The target is the probable chemoreceptor glutamine deamidase CheD from Syntrophomonas wolfei subsp. wolfei: MSKIIQVGMADFKMATAPDKLITAGLGSCIGICLYDKVIKLGSLTHIMLPSSSQAKNASNEAKFADTGLKLAIREMEKNGAQASRLLAKIAGGAQMFKFSGESDIMKIGERNSVAVKENLQLHRIKLLSSDTGGNYGRTIIFDPETGDLLVKTIGHGERII

The starting design is an 88-residue minibinder: DEEEEKEVKKIVRKLEKILSKSPSDDDALEFIYANRMDLEENRFDEEKNILTLKARFKNAIITIIFERRKGDGGGPSVSFRIISRKLR

Predicted structure:
């Protein structure tokens, strides 16, 4: 019996084939998928903010790009993954409501995307695909059996990345 | 306590001023981040076109709701609402 495991905001879950991982409601947040294809183990981390360094309360590691990625790597290794085999796919990082006259300062969704990519490079994890930016919400489903990340949007269709 | 309630009211007034000029979800998130508020919810409801942000600050949870509505033919309009709720 296979399950689709729901990952909430600022949360982290792992799954092995044939189970899948889902997170919904991605606006400016990023869904980070890590994948070890040898053992068919995947994870999904739903981060909300780019860095734990400015947080008053950083105890929830999954909330931030930096600590959330560390958490995912650590937990996947505890469950048999090898860090050298980890591959990544990400989605999210939108700005939902945009208007004229906005500052040139990088928006939070974009900062989340950049922070995730920088942390992936720091940990030497290859980023296979990304679907970031825009002004629409995303629901994503990750399948550890195939390594496919399904990205669903209202009004912008579906795609596998 | 009374001092925390005053701080909550003050920060809500500041946020209202910012969003009244330009109801941007990014400006709300920047405000939460810059003021070291504890962001607890950032959820977009695609069906209703509603974004809900919740952040803890002092003895309150501050909820910010953005809604995009189908317009009167001139395009969509965006509204926002700020709700603060005292914690026990």

The site is mostly loops. The binder's second helix lies against target Q54, I108 and R111, while its first strand runs past target K63, M9 and G25. Both also reach the target loop bearing M96 and F97. All structures here are predictions, and each verdict on binding comes from computation rather than experiment.

## Trial 1

In Y33->S/L39->Y, the original tyrosine rests on target L49 and P50 and hydrogen-bonds to Q54, and the leucine lies against target M48 and L49. Predicted affinity decreases sharply. Y39 keeps the leucine's partners, but S33 makes no lasting contact, so the missing ring is the likelier cause.

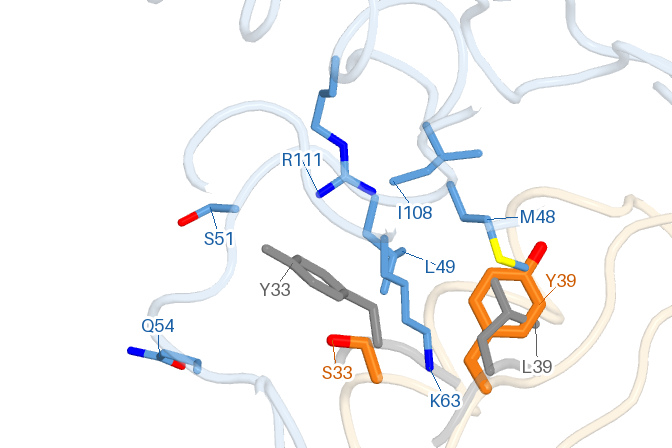
Binder mutations Y33->S/L39->Y near target L49, Q54 and K63, with old side chains gray, new ones orange and target residues blue. The close-ups each come from a single predicted structure, whose polar contacts are dashed; the text follows the consensus of the predictions, so the two can differ.

## Trial 2

E30->W/R36->L/F66->E replaces a salt bridge to target R111, a hydrogen bond to the target Q54 backbone and a ring against target F97. The variant ranks far worse. It cannot be placed reliably on the target, so the three effects are inseparable.

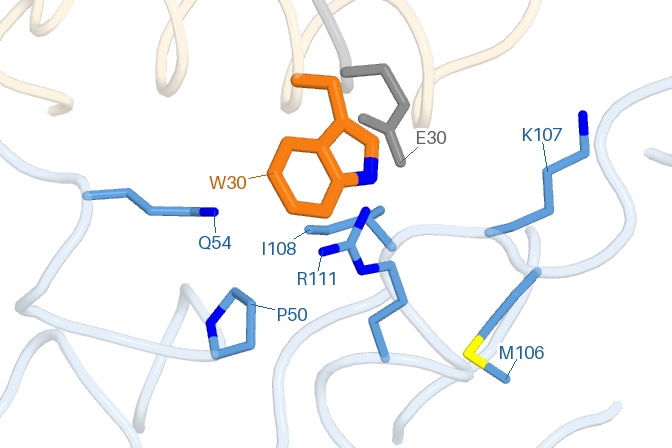
E30->W near target I108 and R111.

## Trial 3

Next is D25->M/R43->M/F44->V. D25 hydrogen-bonds to the backbone of target M96 and F97, R43 touches target M9, and F44 covers target M96, F97 and G137 while pairing backbones with G25. The change is computed to be unfavorable. M25 cannot make the aspartate's bonds, and V44 loses the backbone pairing and some packing; either could be responsible.

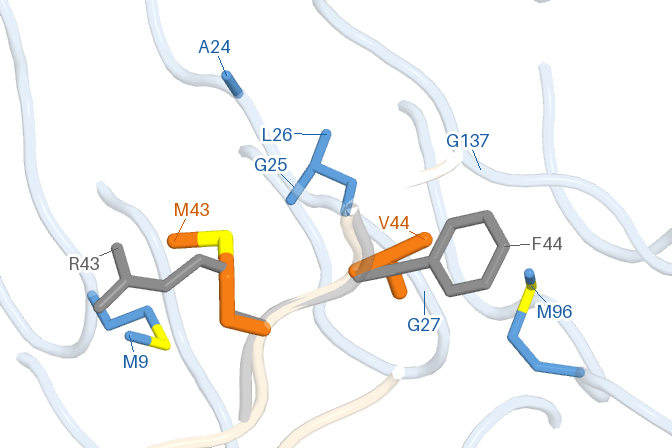
R43->M/F44->V near target M9, G25 and M96.

## Trial 4

D26->N/L51->Y alters an aspartate bonded to the target I108 backbone and a leucine touching target F97. The variant is superior by the score and becomes the incumbent. N26 preserves the aspartate's contacts without its charge. Y51 spans target M96 and F97 and hydrogen-bonds to S28, a plausible source of the gain, though neither mutation is tested alone.

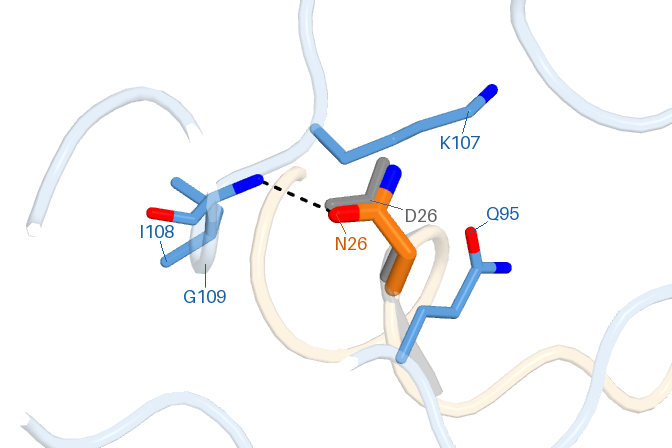
D26->N near target Q95, K107 and I108.

## Trial 5

L39->V/E47->S shortens the leucine against target M48 and L49 and a glutamate grazing target I154. The design is predicted to bind more weakly. Its contacts are essentially unchanged and offer no explanation.

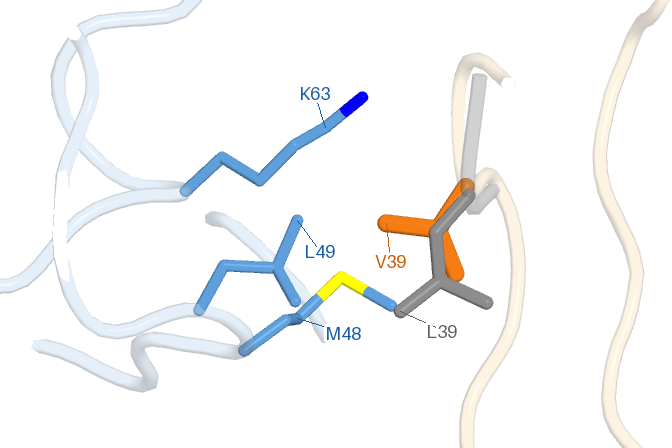
L39->V near target M48, L49 and K63.

## Trial 6

In K9->E/R36->Y/Y51->H, K9 has no stable partner, R36 bonds to the target Q54 backbone, and Y51 links target S28, M96 and F97. This ranks worse. Y36 merely leans on Q54, H51 retains only F97, and binder D25 loses hold of target M96. The lost hydrogen bonds probably contribute.

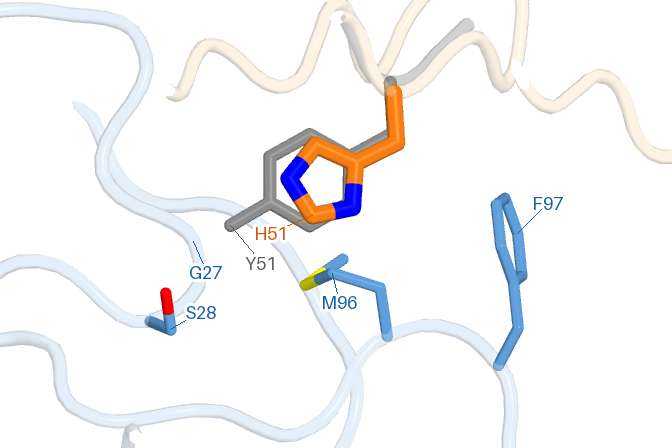
Y51->H near target S28, M96 and F97.

## Trial 7

S24->E/R43->V/F44->L changes a serine bonded to target Q95 and E102, the arginine on target M9 and the ring beside target G25. Predicted affinity decreases substantially. E24 gains a salt bridge to target K107, but V43 hardly reaches M9, L44 loses the G25 pairing, and binder Y51 releases the target S28 backbone. The new loop contacts seem unable to offset a loosened strand.

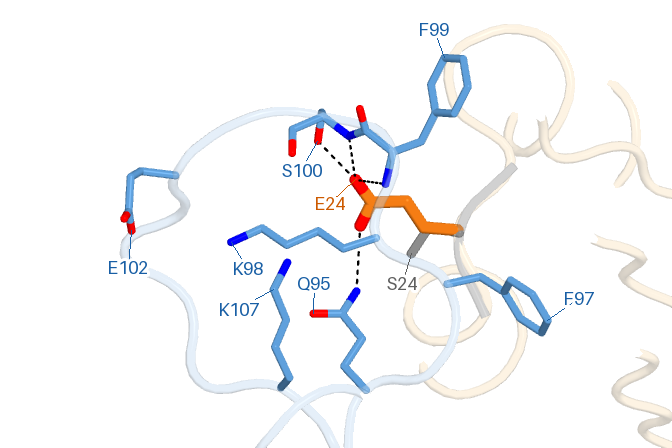
S24->E near target Q95, F99 and K107.

## Trial 8

Of the positions in N35->L/R43->H/R69->K, only R43 steadily touches the target, at M9. The variant is predicted to bind more tightly and takes over as the incumbent. H43 contacts target M9 and G25, binder R36 picks up target K56, and L35 and K69 remain unengaged. The compact ring may fit well, although M43 reached the same partners in a losing combination.

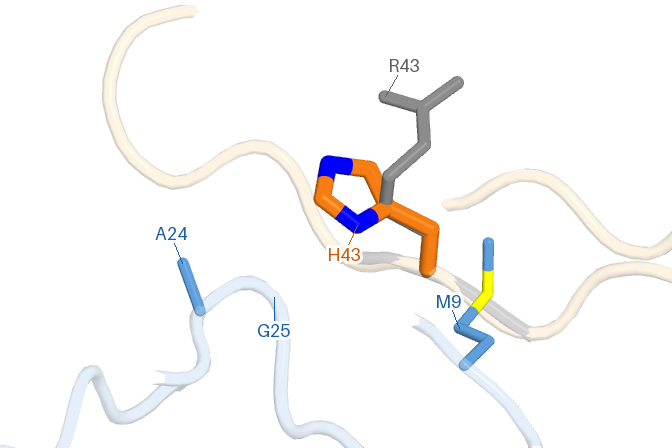
R43->H near target M9, A24 and G25.

## Trial 9

P23->I/D25->E/F66->R replaces the proline on target F99, the aspartate gripping the target M96 and F97 backbone, and a ring on F97. The result is far inferior by the score. The binder shifts: R66 bonds to M96, but I23, E25 and N26 all disengage. Glutamate may be too long for the aspartate's backbone bonds.

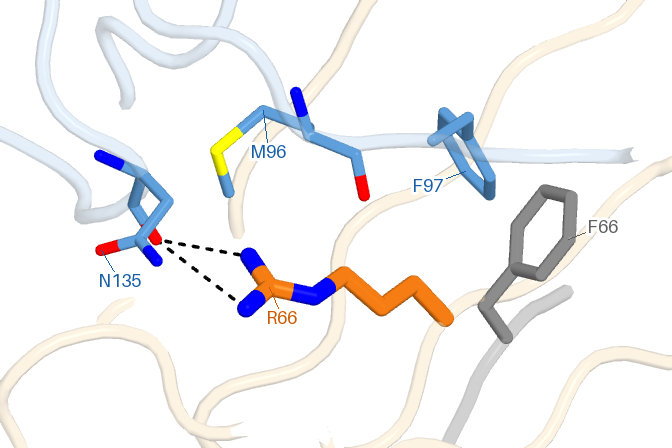
F66->R near target M96, F97 and N135.

## Trial 10

In N26->Q/R36->N/E46->P, the original residues hydrogen-bond to the backbone at target I108, Q54 and I154, respectively. The combination is computed to be strongly unfavorable. Q26 and N36 keep their bonds, whereas P46 loses its own, and binder Y33 lifts off target L49, P50 and Q54. As in trial 1, losing that ring's packing may be costly.

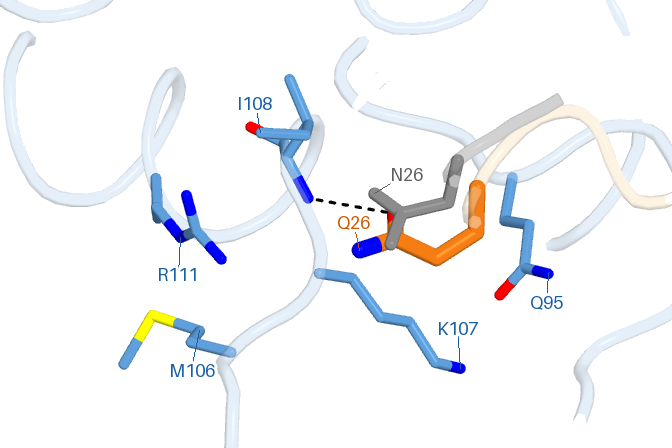
N26->Q near target Q95, K107 and I108.

## Trial 11

N26->F/F44->Y changes the residues bonded to the backbone of target I108 and G25. The design ranks much worse. Both bonds disappear, with F26 only brushing the target and Y44 still covering target M96 and G137. Phenylalanine cannot replace the amide's hydrogen bonding, and the added hydroxyl may displace the strand.

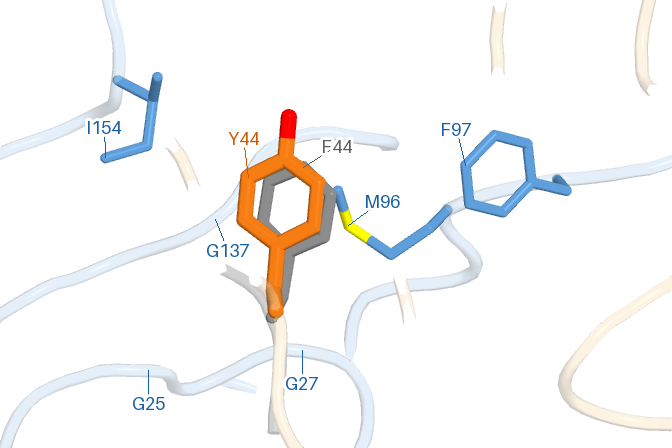
F44->Y near target G25, M96 and G137.

## Trial 12

D25->R/N26->D alters neighbors that hold the target backbone at M96, F97 and I108. Predicted affinity decreases steeply, and no trustworthy complex emerges. Since the starting design accommodated D26, suspicion falls on the long, positive R25.

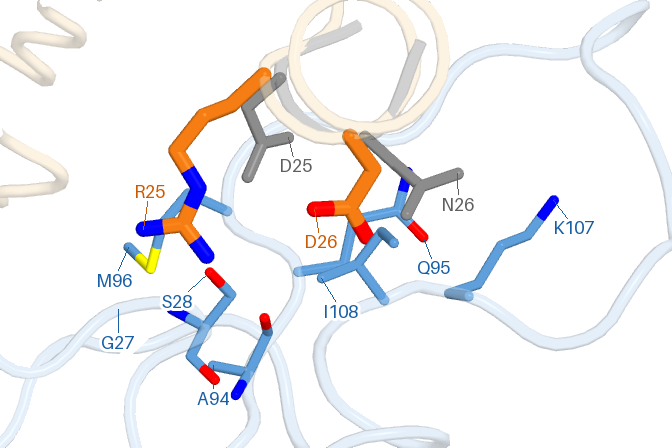
D25->R/N26->D laid onto the earlier design's pose, near target Q95, M96 and I108.

## Trial 13

E30->Y/Y51->F removes the carboxylate paired with target R111 and the hydroxyl beside target S28. The variant is predicted to bind far more weakly. Y30 moves onto target I105 and M106, while F51 keeps target M96 and F97 but loses S28. Nonpolar packing apparently cannot replace these polar links, though their separate worth is unknown.

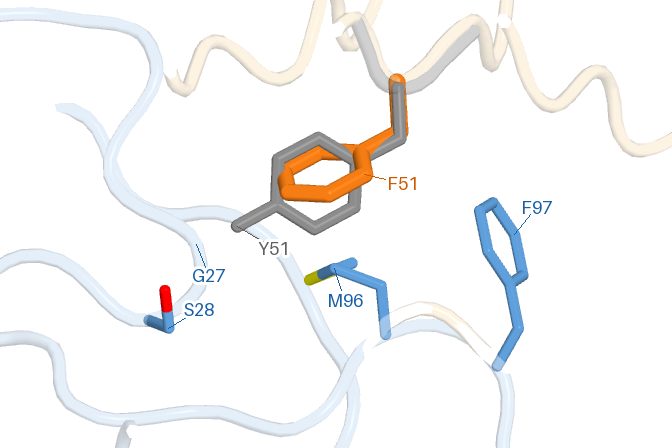
Y51->F near target S28, M96 and F97.

## Trial 14

In D38->E/L39->P, the aspartate engages target N57 and K63, and the leucine lies on target M48 and L49. This is inferior by the score. E38 loses the salt bridge and scarcely meets N57, while P39 gives up M48, suggesting that side-chain reach matters here.

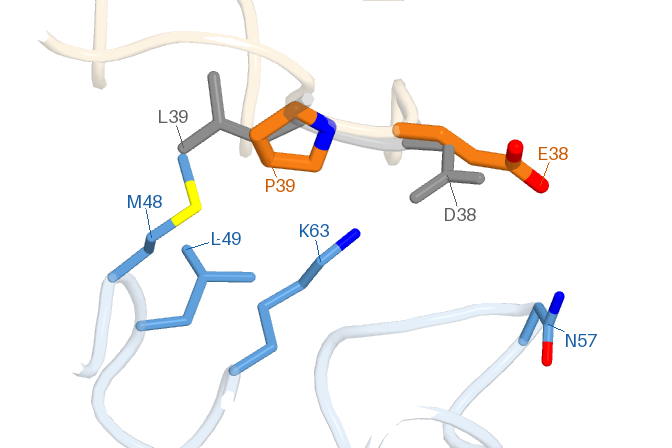
D38->E/L39->P near target M48, L49, N57 and K63.

## Trial 15

P23->L/E41->I/E46->K changes residues touching target F99, M9 and I154, respectively. The variant ranks far worse. With no dependable placement, the cause is unresolved, although reversing the charge at 46 is a candidate.

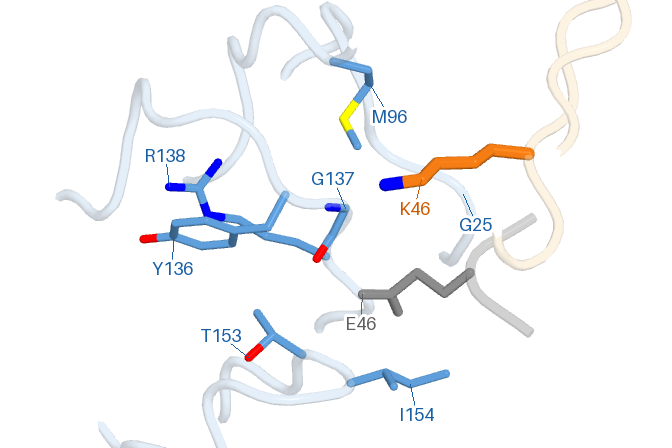
E46->K laid onto the earlier design's pose, near target G137, R138 and I154.

## Trial 16

P23->I/D27->L replaces the proline on target F99 and an aspartate close to the like-charged target E102. Predicted affinity increases, and this becomes the incumbent. L27 settles against F99, I23 skims the same loop, and binder D25 adds a backbone bond to target F97. Exchanging repulsion for hydrophobic contact is the likely benefit, though P23->I may contribute.

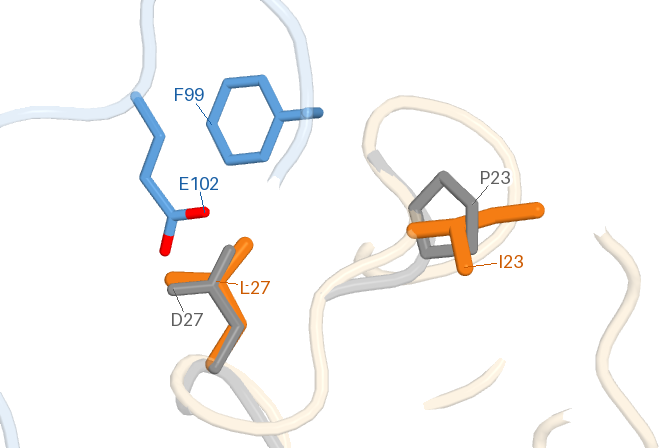
P23->I/D27->L near target F99 and E102.

## Trial 17

In S20->K/N49->Q/R81->K, only N49 approaches the target, grazing F97. The design ranks about the same, and the incumbent stays. Q49 is equally marginal and neither lysine finds a steady partner, consistent with their peripheral positions.

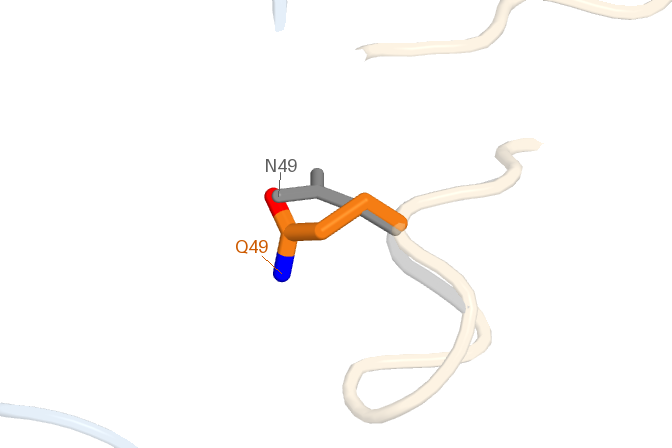
N49->Q, with no target residue close enough to be drawn.

## The final design

The best design comes from trial 16 and carries P23->I/D26->N/D27->L/N35->L/R43->H/L51->Y/R69->K. It ranks far better than the start, with a confidently modelled interface.

Its sequence is: DEEEEKEVKKIVRKLEKILSKSISDNLALEFIYALRMDLEENHFDEEKNIYTLKARFKNAIITIIFERKKGDGGGPSVSFRIISRKLR

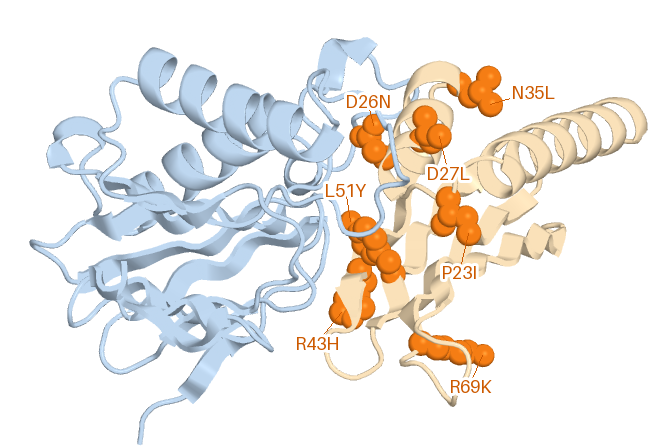
The final complex, with the target pale blue, the binder pale orange and side chains that differ from the start as orange spheres.

## What the target wants

The predictions favor a binder that surrounds the target loop from Q95 to F99 with hydrophobic groups while hydrogen-bonding to exposed backbone. On the binder's helix, that means a short carboxylate at 25, a small amide at 26 and a nonpolar residue at 27, near target F99 and E102. Further along, E30 pairs with target R111, and Y33 covers target L49 and P50.

On the binder's sheet, the favored set is D38 for target K63, L39 for target M48 and L49, H43 beside target M9, and F44 paired with target G25. Y51 supplies both a ring for target M96 and F97 and a hydroxyl for S28. Binder R36, E46 and F66 are best retained.

Because mutations came in groups, these preferences are inferences. They argue against lengthening D25 or D38, resizing F44, stripping Y33 of its ring, putting an acid near target E102, and trading hydrogen bonds or salt bridges for bulk.